# An antibody Fv at the surface of a Panacea domain

The starting design is an antibody Fv against an antitoxin SocA-like Panacea domain-containing protein from Bacillaceae. Its heavy chain (HC) sits mainly along a target helix, while its light chain (LC) reaches neighbouring loops.

Target: MNMVYSAMDVANYIIQQSLANEKPISNLKLQKILYYLQARYLVDYGKPLFNDDIQKWKYGPVVKSVYHEYKNYGSSAIRNVSSILNVETDDAGKIKDIRFEPFDDSCLLPSDKDIIFETVKNLNKFGAFELVGFTHEHSIWKDHEREILLNISEPYTTKEIEDFFKNNKQEQIWLH

Starting design: VH: QVQLVQSGAEVKKPGSSVKVSCKASGGTFGTEIFSWVRQAPGQGLEWMGGILPSIGKANYAQKFQGRVTITADESSAYMELSSLRSEDTAVYYCATEQKIDYLYLLAYWGQGTLVTVSS VL: DIQMTQSPSTLSASVGDRVTITCRASQNIDDALAWYQQKPGKAPNLLIYKASTLHTGVPSRFSGSGSGTEFTLTISSLQPDDLATYYCQQLFEDDTFGQGTKVEVK

Predicted structure:
């Protein structure tokens, strides 16, 4: 029974586990891991892991909100999990309070945590730019390369991600 | 080898507009991105925007949004800058990108067009 | 945005001198850096990409080094033809240029 999460919760769980395992990851690598996780869930369950759009950027797939949260690290490994923005509303839907709280991974189901752990483990053998190179050869990125460079491309659709990976099983690099 | 030839120097008054042309030859015009980069006297290089002529779509740096219009025809790209100010005095270059490995570099440049804005 | 700071702003050197120009990024950009040469009255020319790889046709007296936040362009033996302004450009995001280093030949 799979939840559809925010990409930020998934990203922060990945960062938390990478820090606990003393194998911190860069923002660029985090973005590629998110892309492959979404692809895995679309292929295996026909449902996305998270509800955020994945953008087609110069250095491959990117979840914009997560990228901007961690952009100040540049190419350096992420050293801290960011606090979570919480917005409290009243019964009329008006904003009552805004708070930043520590990340709490209890929002993720244990079964999803296991899949995330396995996927990160299998992707960790690749460098960030190596993963970029792989995504540049995917037709769903490559066919739009010039639009991407000019920053006028549309996001990935879940349909095109699912169809691409189902038709190109060699690209399912999370399996090994 | 791609060659880019730009229109000649211009002298403009504040508040007016300028349109600089860039004619491409020796390459594939419609499938490459054509960028516009300016250089004020004694200053560095500043990307203004670019166009993909095959689909006729352009994108602009935030600083120039609303003042710059980039267009193309079958062999040329054009940059028009409106509401000119004295700080717009610069050399304006067109350039195309080349992919080398995973990087995109401005490999081919026009000769530049000096635009002087003075009262 | 990633800021690129070059130093020095201007230098004078004699023919045959070793010249070193430094470029610093405000964030880690790995090796995503290019160097350009701009001779007076001319458009920039690509010299080096990926911090240290010479572009085709660039003389071997040019070399680049560095990664992360600090990068160096070196001219091992300055020639009269090397009179130019040199720019670094980060290629990690938004393609920001440094402000330039003008090299004058004594």
């Amino acid at each position: 029974m799979n939840m559809v999460y925010s990409a930020m919760d998934v990203a922060n769980y990945i960062i938390q586990q990478s820090l606990a395992n003393e194998k911190p990851i860069s923002n660029l690598k985090l973005q590629k891991i998110l892309y492959y996780l979404q692809a895995r869930y679309l292929v295996d369950y026909g449902k996305p892991l998270f509800n955020d759009d994945i953008q087609k950027w110069k250095y491959g797939p990117v979840v914009k909100s997560v990228y901007h949260e961690y952009k100040n690290y540049g190419s350096s490994a992420i050293r801290n999990v960011s606090s979570i923005l919480n917005v409290e509303t009243d019964d009329a839907g008006k904003i009552k309070d805004i708070r930043f709280e520590p990340f709490d991974d209890s929002c993720l189901l244990p079964s999803d945590k296991d899949i995330i752990f396995e996927t990160v483990k299998n992707l960790n053998k690749f460098g960030a730019f190596e993963l970029v190179g792989f995504t540049h050869e995917h037709s769903i990125w490559k066919d739009h390369e010039r639009e991407i460079l000019l920053n006028i491309s549309e996001p990935y659709t879940t349909k095109e991600i699912e169809d691409f990976f189902k038709n190109n099983k060699q690209e399912q690099i999370w399996l090994h | 080898q791609v060659q880019l030839v730009q229109s000649g120097a211009e002298v403009k008054k504040p508040g007016s507009s300028v349109k600089v042309s860039c004619k491409a030859s020796g390459g594939t015009f419609g499938t490459e991105i054509f960028s516009w980069v300016r250089q004020a006297p004694g200053q560095g290089l500043e990307w203004m925007g670019g166009i993909l002529p095959s689909i006729g779509k352009a994108n602009y740096a935030q600083k120039f949004q609303g003042r710059v219009t980039i267009t193309a025809d079958e062999s040329s790209a054009y940059m028009e800058l409106s509401s000119l100010r004295s700080e717009d005095t610069a050399v304006y270059y067109c350039a195309t990108e080349q992919k080398i490995d995973y990087l995109y570099l401005l490999a081919y440049w026009g000769q530049g067009t000096l635009v002087t804005v003075s009262s | 945005d990633i800021q690129m700071t070059q130093s020095p702003s201007t230098l004078s050197a004699s023919v045959g001198d070793r010249v070193t120009i430094t470029c610093r990024a405000s964030q880690n950009i790995d090796d995503a850096l290019a160097w350009y040469q701009q001779k007076p009255g001319k458009a920039p020319n690509l010299l080096i990409y990926k911090a240290s790889t010479l572009h085709t046709g660039v003389p071997s007296r040019f070399s680049g080094s560095g990664s992360g936040t600090e990068f160096t362009l070196t001219i091992s033996s300055l020639q009269p033809d090397d009179l130019a302004t040199y720019y670094c450009q980060q290629l990690f995001e938004d393609d920001t240029f440094g402000q330039g280093t003008k090299v004058e030949v004594k």

Numbering runs sequentially along each chain, without an antibody scheme. Every structure and effect on binding described here comes from computation, not experiment. Each mutant is made from, and compared with, the incumbent, the best design so far.

## Mutant 1

Q: HC Gly30 has no stable target contact; LC Glu93 touches and hydrogen-bonds target Tyr67 and pairs with Lys71. What does HC G30K + LC E93D do?

A: The modelled interface improves, and both substitutions are kept. Lys30 makes no lasting contact, and the shorter Asp93 retains only the hydrogen bond. HC Leu52 now reaches target Glu147, and HC Lys99 hydrogen-bonds target His136. These gains may help, but neither substitution can be credited alone.

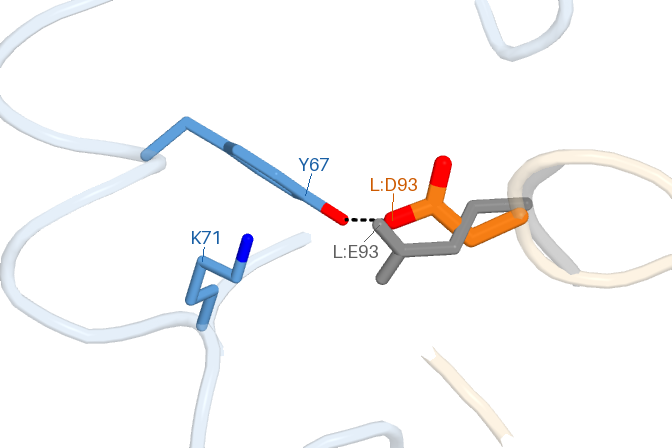
LC E93D beside target Tyr67 and Lys71, with the old side chain gray, the new one orange and target residues blue. These views use one predicted model apiece and draw its polar contacts as dashes; some don't hold up in repeat predictions, and the text doesn't count them.

## Mutant 2

Q: HC Thr31 hydrogen-bonds target Arg146 through its backbone, LC Phe92 rests on target Gly74 and Ser75, and LC Asp95 salt-bridges target Lys58. How does HC T31L + LC F92W + LC D95K fare?

A: Predicted affinity falls sharply, and the Fv cannot be placed reliably. Repulsion between Lys95 and target Lys58 is a plausible contributor.

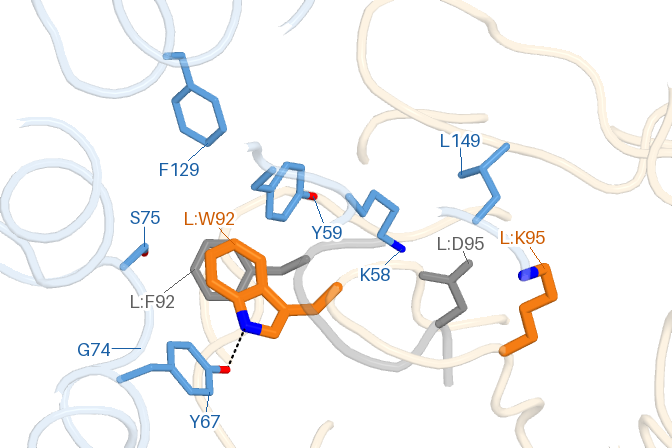
LC F92W + D95K with target residues including Lys58, Gly74 and Ser75.

## Mutant 3

Q: LC Leu91's backbone hydrogen-bonds target Lys58 and Tyr59. What happens with HC T31G + LC L91F + LC D95W, which also revisits the partners of target Arg146 and Lys58?

A: The modelled interface deteriorates greatly. Gly31 keeps its backbone bond, Phe91 bonds only Lys58, and Trp95 finds no stable partner. Losing the salt bridge probably matters, though that change is not isolated.

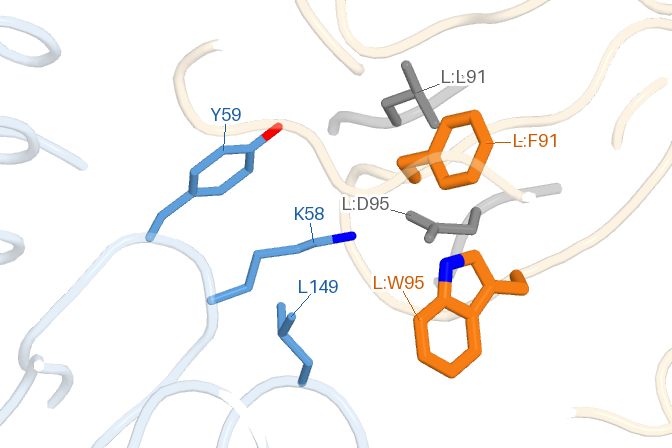
LC L91F + D95W near target Lys58, Tyr59 and Leu149.

## Mutant 4

Q: HC Ile33 contacts target Arg146, Leu149 and Leu150, and HC Glu97 grazes Leu149. HC Tyr104 touches target Lys58, Glu145 and Leu149, hydrogen-bonding Glu145. What follows from HC I33V + E97L + Y104F?

A: Predicted affinity rises greatly, giving a new incumbent. Val33 keeps the same partners, Leu97 settles against Leu149, and Phe104 exchanges Glu145 for target Trp141 and Ile148. Better nonpolar packing seems to outweigh two lost salt bridges, HC Glu32 to target Arg146 and HC Lys99 to target Glu145.

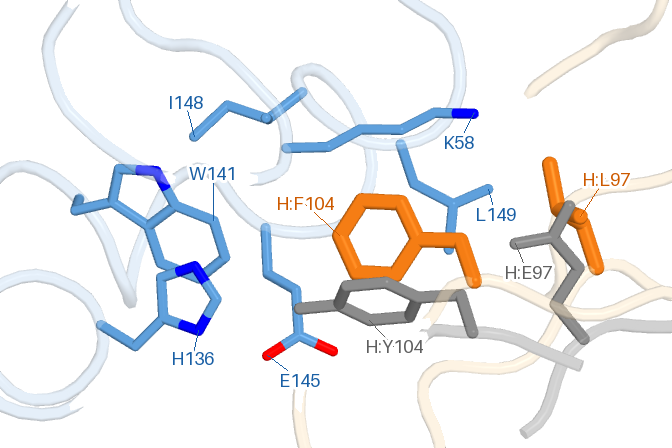
HC Y104F + E97L with target residues including Trp141, Glu145, Ile148 and Leu149.

## Mutant 5

Q: HC Thr31 has its backbone bond to target Arg146. What does HC T31N alone do?

A: Predicted affinity is essentially unchanged, so the incumbent stays. Asn31 makes the same bond, which presumably depends little on the side chain.

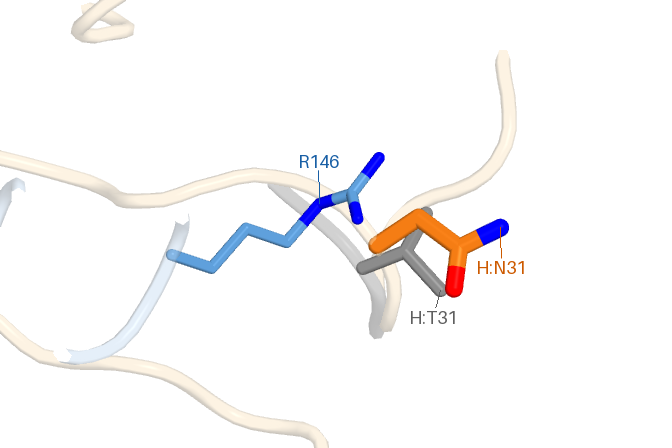
HC T31N beside target Arg146.

## Mutant 6

Q: HC Lys30 lacks a consistent target partner. How does HC K30R compare?

A: The modelled interface holds level, and Lys30 remains. Arginine preserves the charge and also finds no partner, which probably explains the tie.

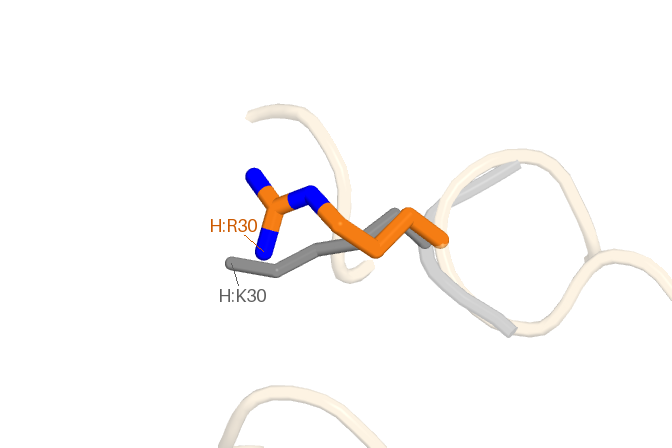
HC K30R, with no target residue near enough to draw.

## Mutant 7

Q: HC Ile55 lies against target Glu147, and LC Ile29 skims target Ser75. In this incumbent, LC Asp93 bonds target Tyr67 and also salt-bridges Lys71. What of HC I55V + LC I29F + LC D93T?

A: This mutant is far less likely to bind, by the model. Val55 hardly reaches Glu147, Phe29 remains peripheral, and Thr93 loses both polar interactions. Removing the acid beside Lys71 may account for part of the loss.

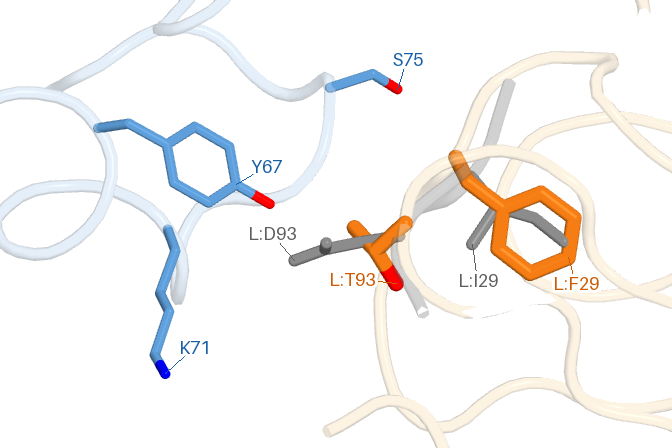
LC D93T + I29F near target Tyr67, Lys71 and Ser75.

## Mutant 8

Q: LC Asp30 sits against target Phe129. What does LC D30H bring?

A: The substitution is computed to be favorable and joins the incumbent. His30 touches the same residue, so the contacts do not explain the gain. A mostly neutral side chain may suit an aromatic neighbour better than a carboxylate does.

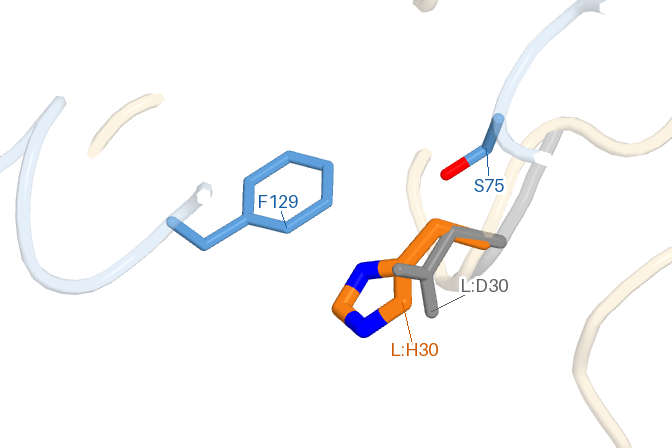
LC D30H beside target Ser75 and Phe129.

## Mutant 9

Q: With LC His30 against target Phe129, how does LC H30Y fare?

A: Predicted affinity falls steeply. Tyr30 keeps Phe129 and hydrogen-bonds the target Ser75 backbone. However, LC Asn28 rearranges its bonding to Ser75 and loses target Ser76, while LC Phe92 leaves target Gly74. The larger ring may displace its neighbours from this loop.

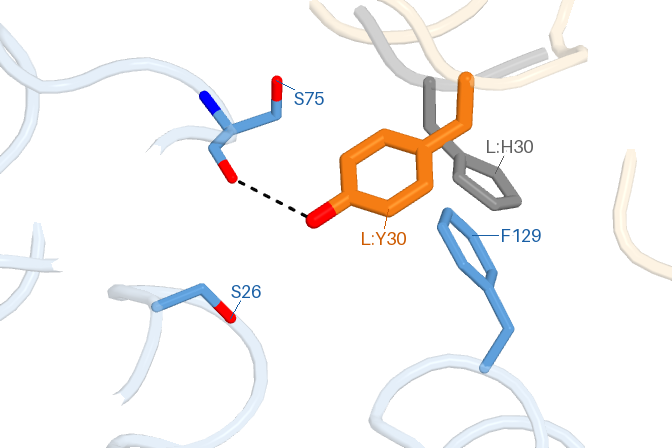
LC H30Y near target Ser26, Ser75 and Phe129.

## Mutant 10

Q: HC Leu52 leans on target Arg146 and Glu147. What is the effect of HC L52S?

A: It is computed to be about neutral and is not kept. Ser52 only brushes the target, but HC Ile55 picks up Arg146, perhaps compensating.

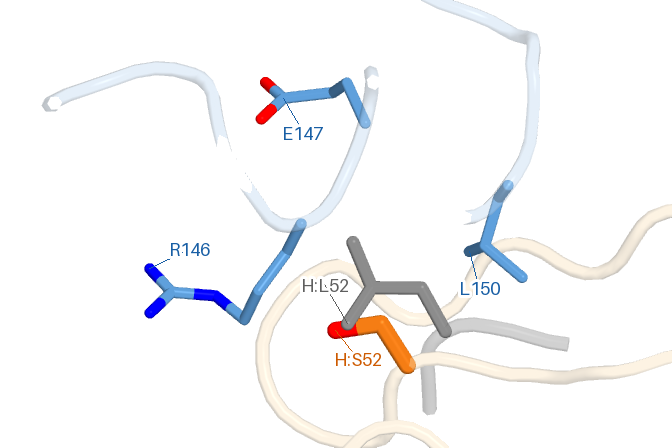
HC L52S near target Arg146, Glu147 and Leu150.

## Mutant 11

Q: HC Thr31 bonds target Arg146, HC Lys57 lies on target Ile152, and HC Leu103 grazes target Tyr59. What does HC T31W + K57F + L103I do?

A: The modelled interface deteriorates, although all three positions keep their contacts. HC Phe104 loses target Ile148, but that also happens in the neutral mutant 10, leaving the cause unclear.

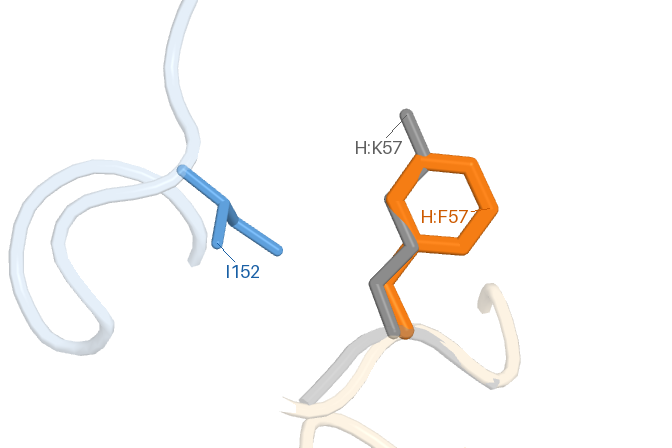
HC K57F beside target Ile152.

## Mutant 12

Q: HC Tyr102 contacts target Tyr59 and Phe129, LC His30 shares Phe129, and HC Thr31 bonds target Arg146. How does HC T31N + HC Y102L + LC H30S compare?

A: Predicted affinity barely moves, and the incumbent stands. Leu102 trades Tyr59 for target Val132 and His136, Ser30 keeps Phe129, and Asn31 rests against Arg146. Gains and losses may cancel.

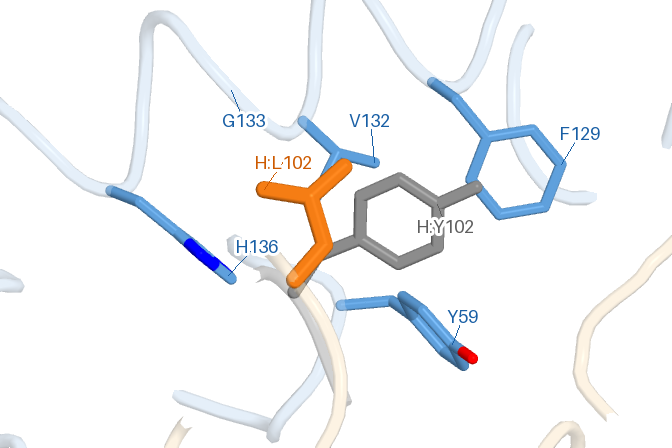
HC Y102L with target residues including Tyr59, Phe129, Val132 and His136.

## Mutant 13

Q: LC Asn28 lies against target Ser75, pairs with its backbone and hydrogen-bonds Ser76. What follows from LC N28V?

A: The substitution is computed to be unfavorable. Val28 preserves the backbone pairing but loses the Ser75 packing and Ser76 bond, suggesting that the polar amide matters.

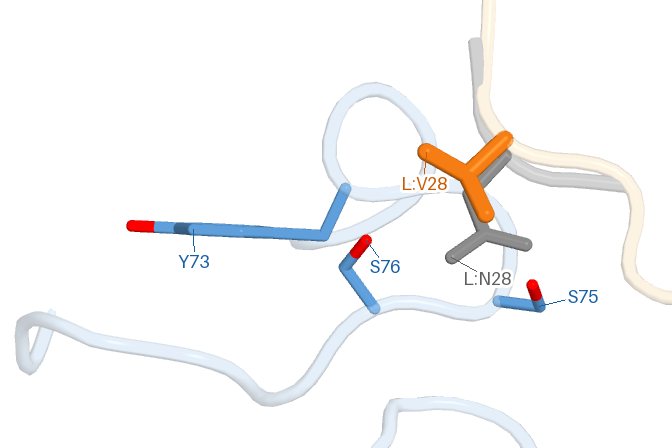
LC N28V near target Tyr73, Ser75 and Ser76.

## Mutant 14

Q: HC Leu97 touches target Leu149, LC Phe92 covers target Gly74 and Ser75, and LC Asp94 salt-bridges target Lys71. What happens with HC L97R + LC F92Y + LC D94N?

A: Binding becomes less likely, by the model. Arg97 still meets Leu149, and Tyr92 adds target Tyr59 and a bond to the Gly74 backbone. Asn94 disengages, and LC Asp93 loses its bond to target Tyr67. The weakened polar network, or a charge beside Leu149, could be responsible.

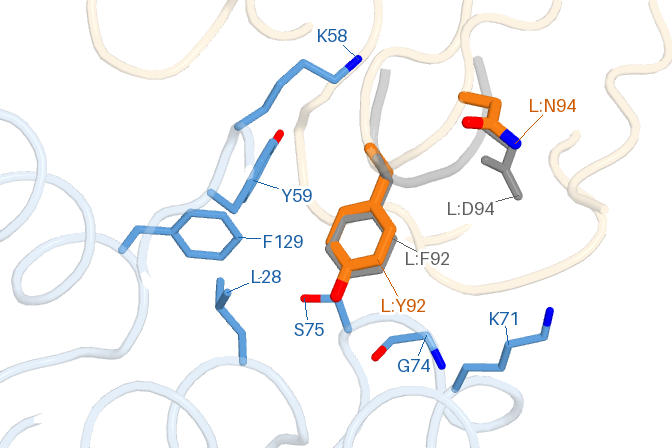
LC F92Y + D94N with target residues including Tyr59, Lys71 and Gly74.

## Mutant 15

Q: HC Val33 contacts target Arg146, Leu149 and Leu150, while HC Phe104 sits among target Lys58, Trp141, Ile148 and Leu149. What does HC V33I + F104W do?

A: The modelled interface deteriorates badly. Ile33 keeps the same partners, but Trp104 retains only Leu149 and hydrogen-bonds target Glu145, as tyrosine does in the starting design. A larger ring bearing a donor may fit this patch poorly, though position 33 could contribute.

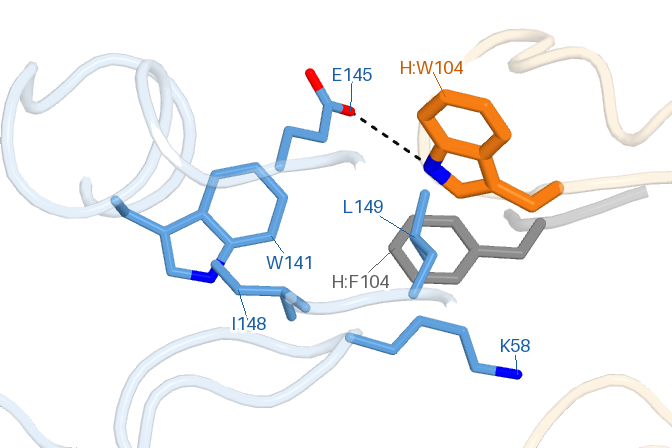
HC F104W near target Lys58, Trp141, Glu145, Ile148 and Leu149.

## The final design

Mutant 8 is the best overall, with predicted affinity far above the start and a confidently modelled interface. It carries HC G30K + I33V + E97L + Y104F and LC D30H + E93D.

Final design: VH: QVQLVQSGAEVKKPGSSVKVSCKASGGTFKTEVFSWVRQAPGQGLEWMGGILPSIGKANYAQKFQGRVTITADESSAYMELSSLRSEDTAVYYCATLQKIDYLFLLAYWGQGTLVTVSS VL: DIQMTQSPSTLSASVGDRVTITCRASQNIHDALAWYQQKPGKAPNLLIYKASTLHTGVPSRFSGSGSGTEFTLTISSLQPDDLATYYCQQLFDDDTFGQGTKVEVK

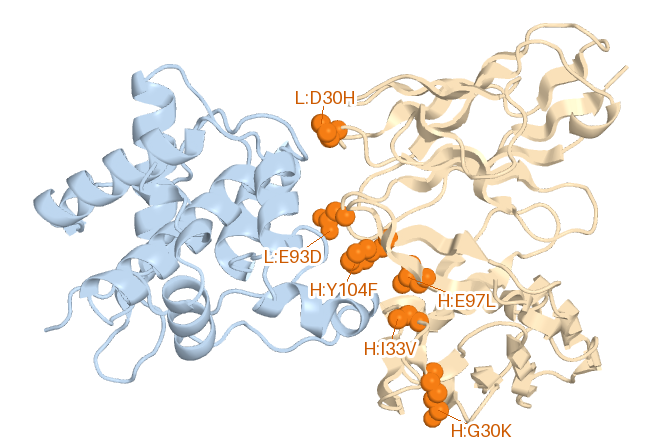
The final complex, with the target pale blue, the binder pale orange and side chains that differ from the start as orange spheres.

## What this target wants

Around target Trp141, Ile148 and Leu149, the predictions favor nonpolar HC side chains: Val33, Leu97 and Phe104, supported as a set. Designs whose ring at HC 104 instead hydrogen-bonds target Glu145 fare much worse. HC 30, 31 and 52 tolerate the single substitutions tried.

On the LC side, the predictions favor aspartates at 93, 94 and 95, facing target Lys71 and Lys58. Every mutant that removes one of these acids loses ground, although each carries other substitutions. Against the target's Gly74–Ser76 loop, they favor polar LC Asn28 over valine. Beside target Phe129, LC 30 appears to want a modestly sized, mostly uncharged residue such as histidine, avoiding both aspartate's charge and tyrosine's bulk.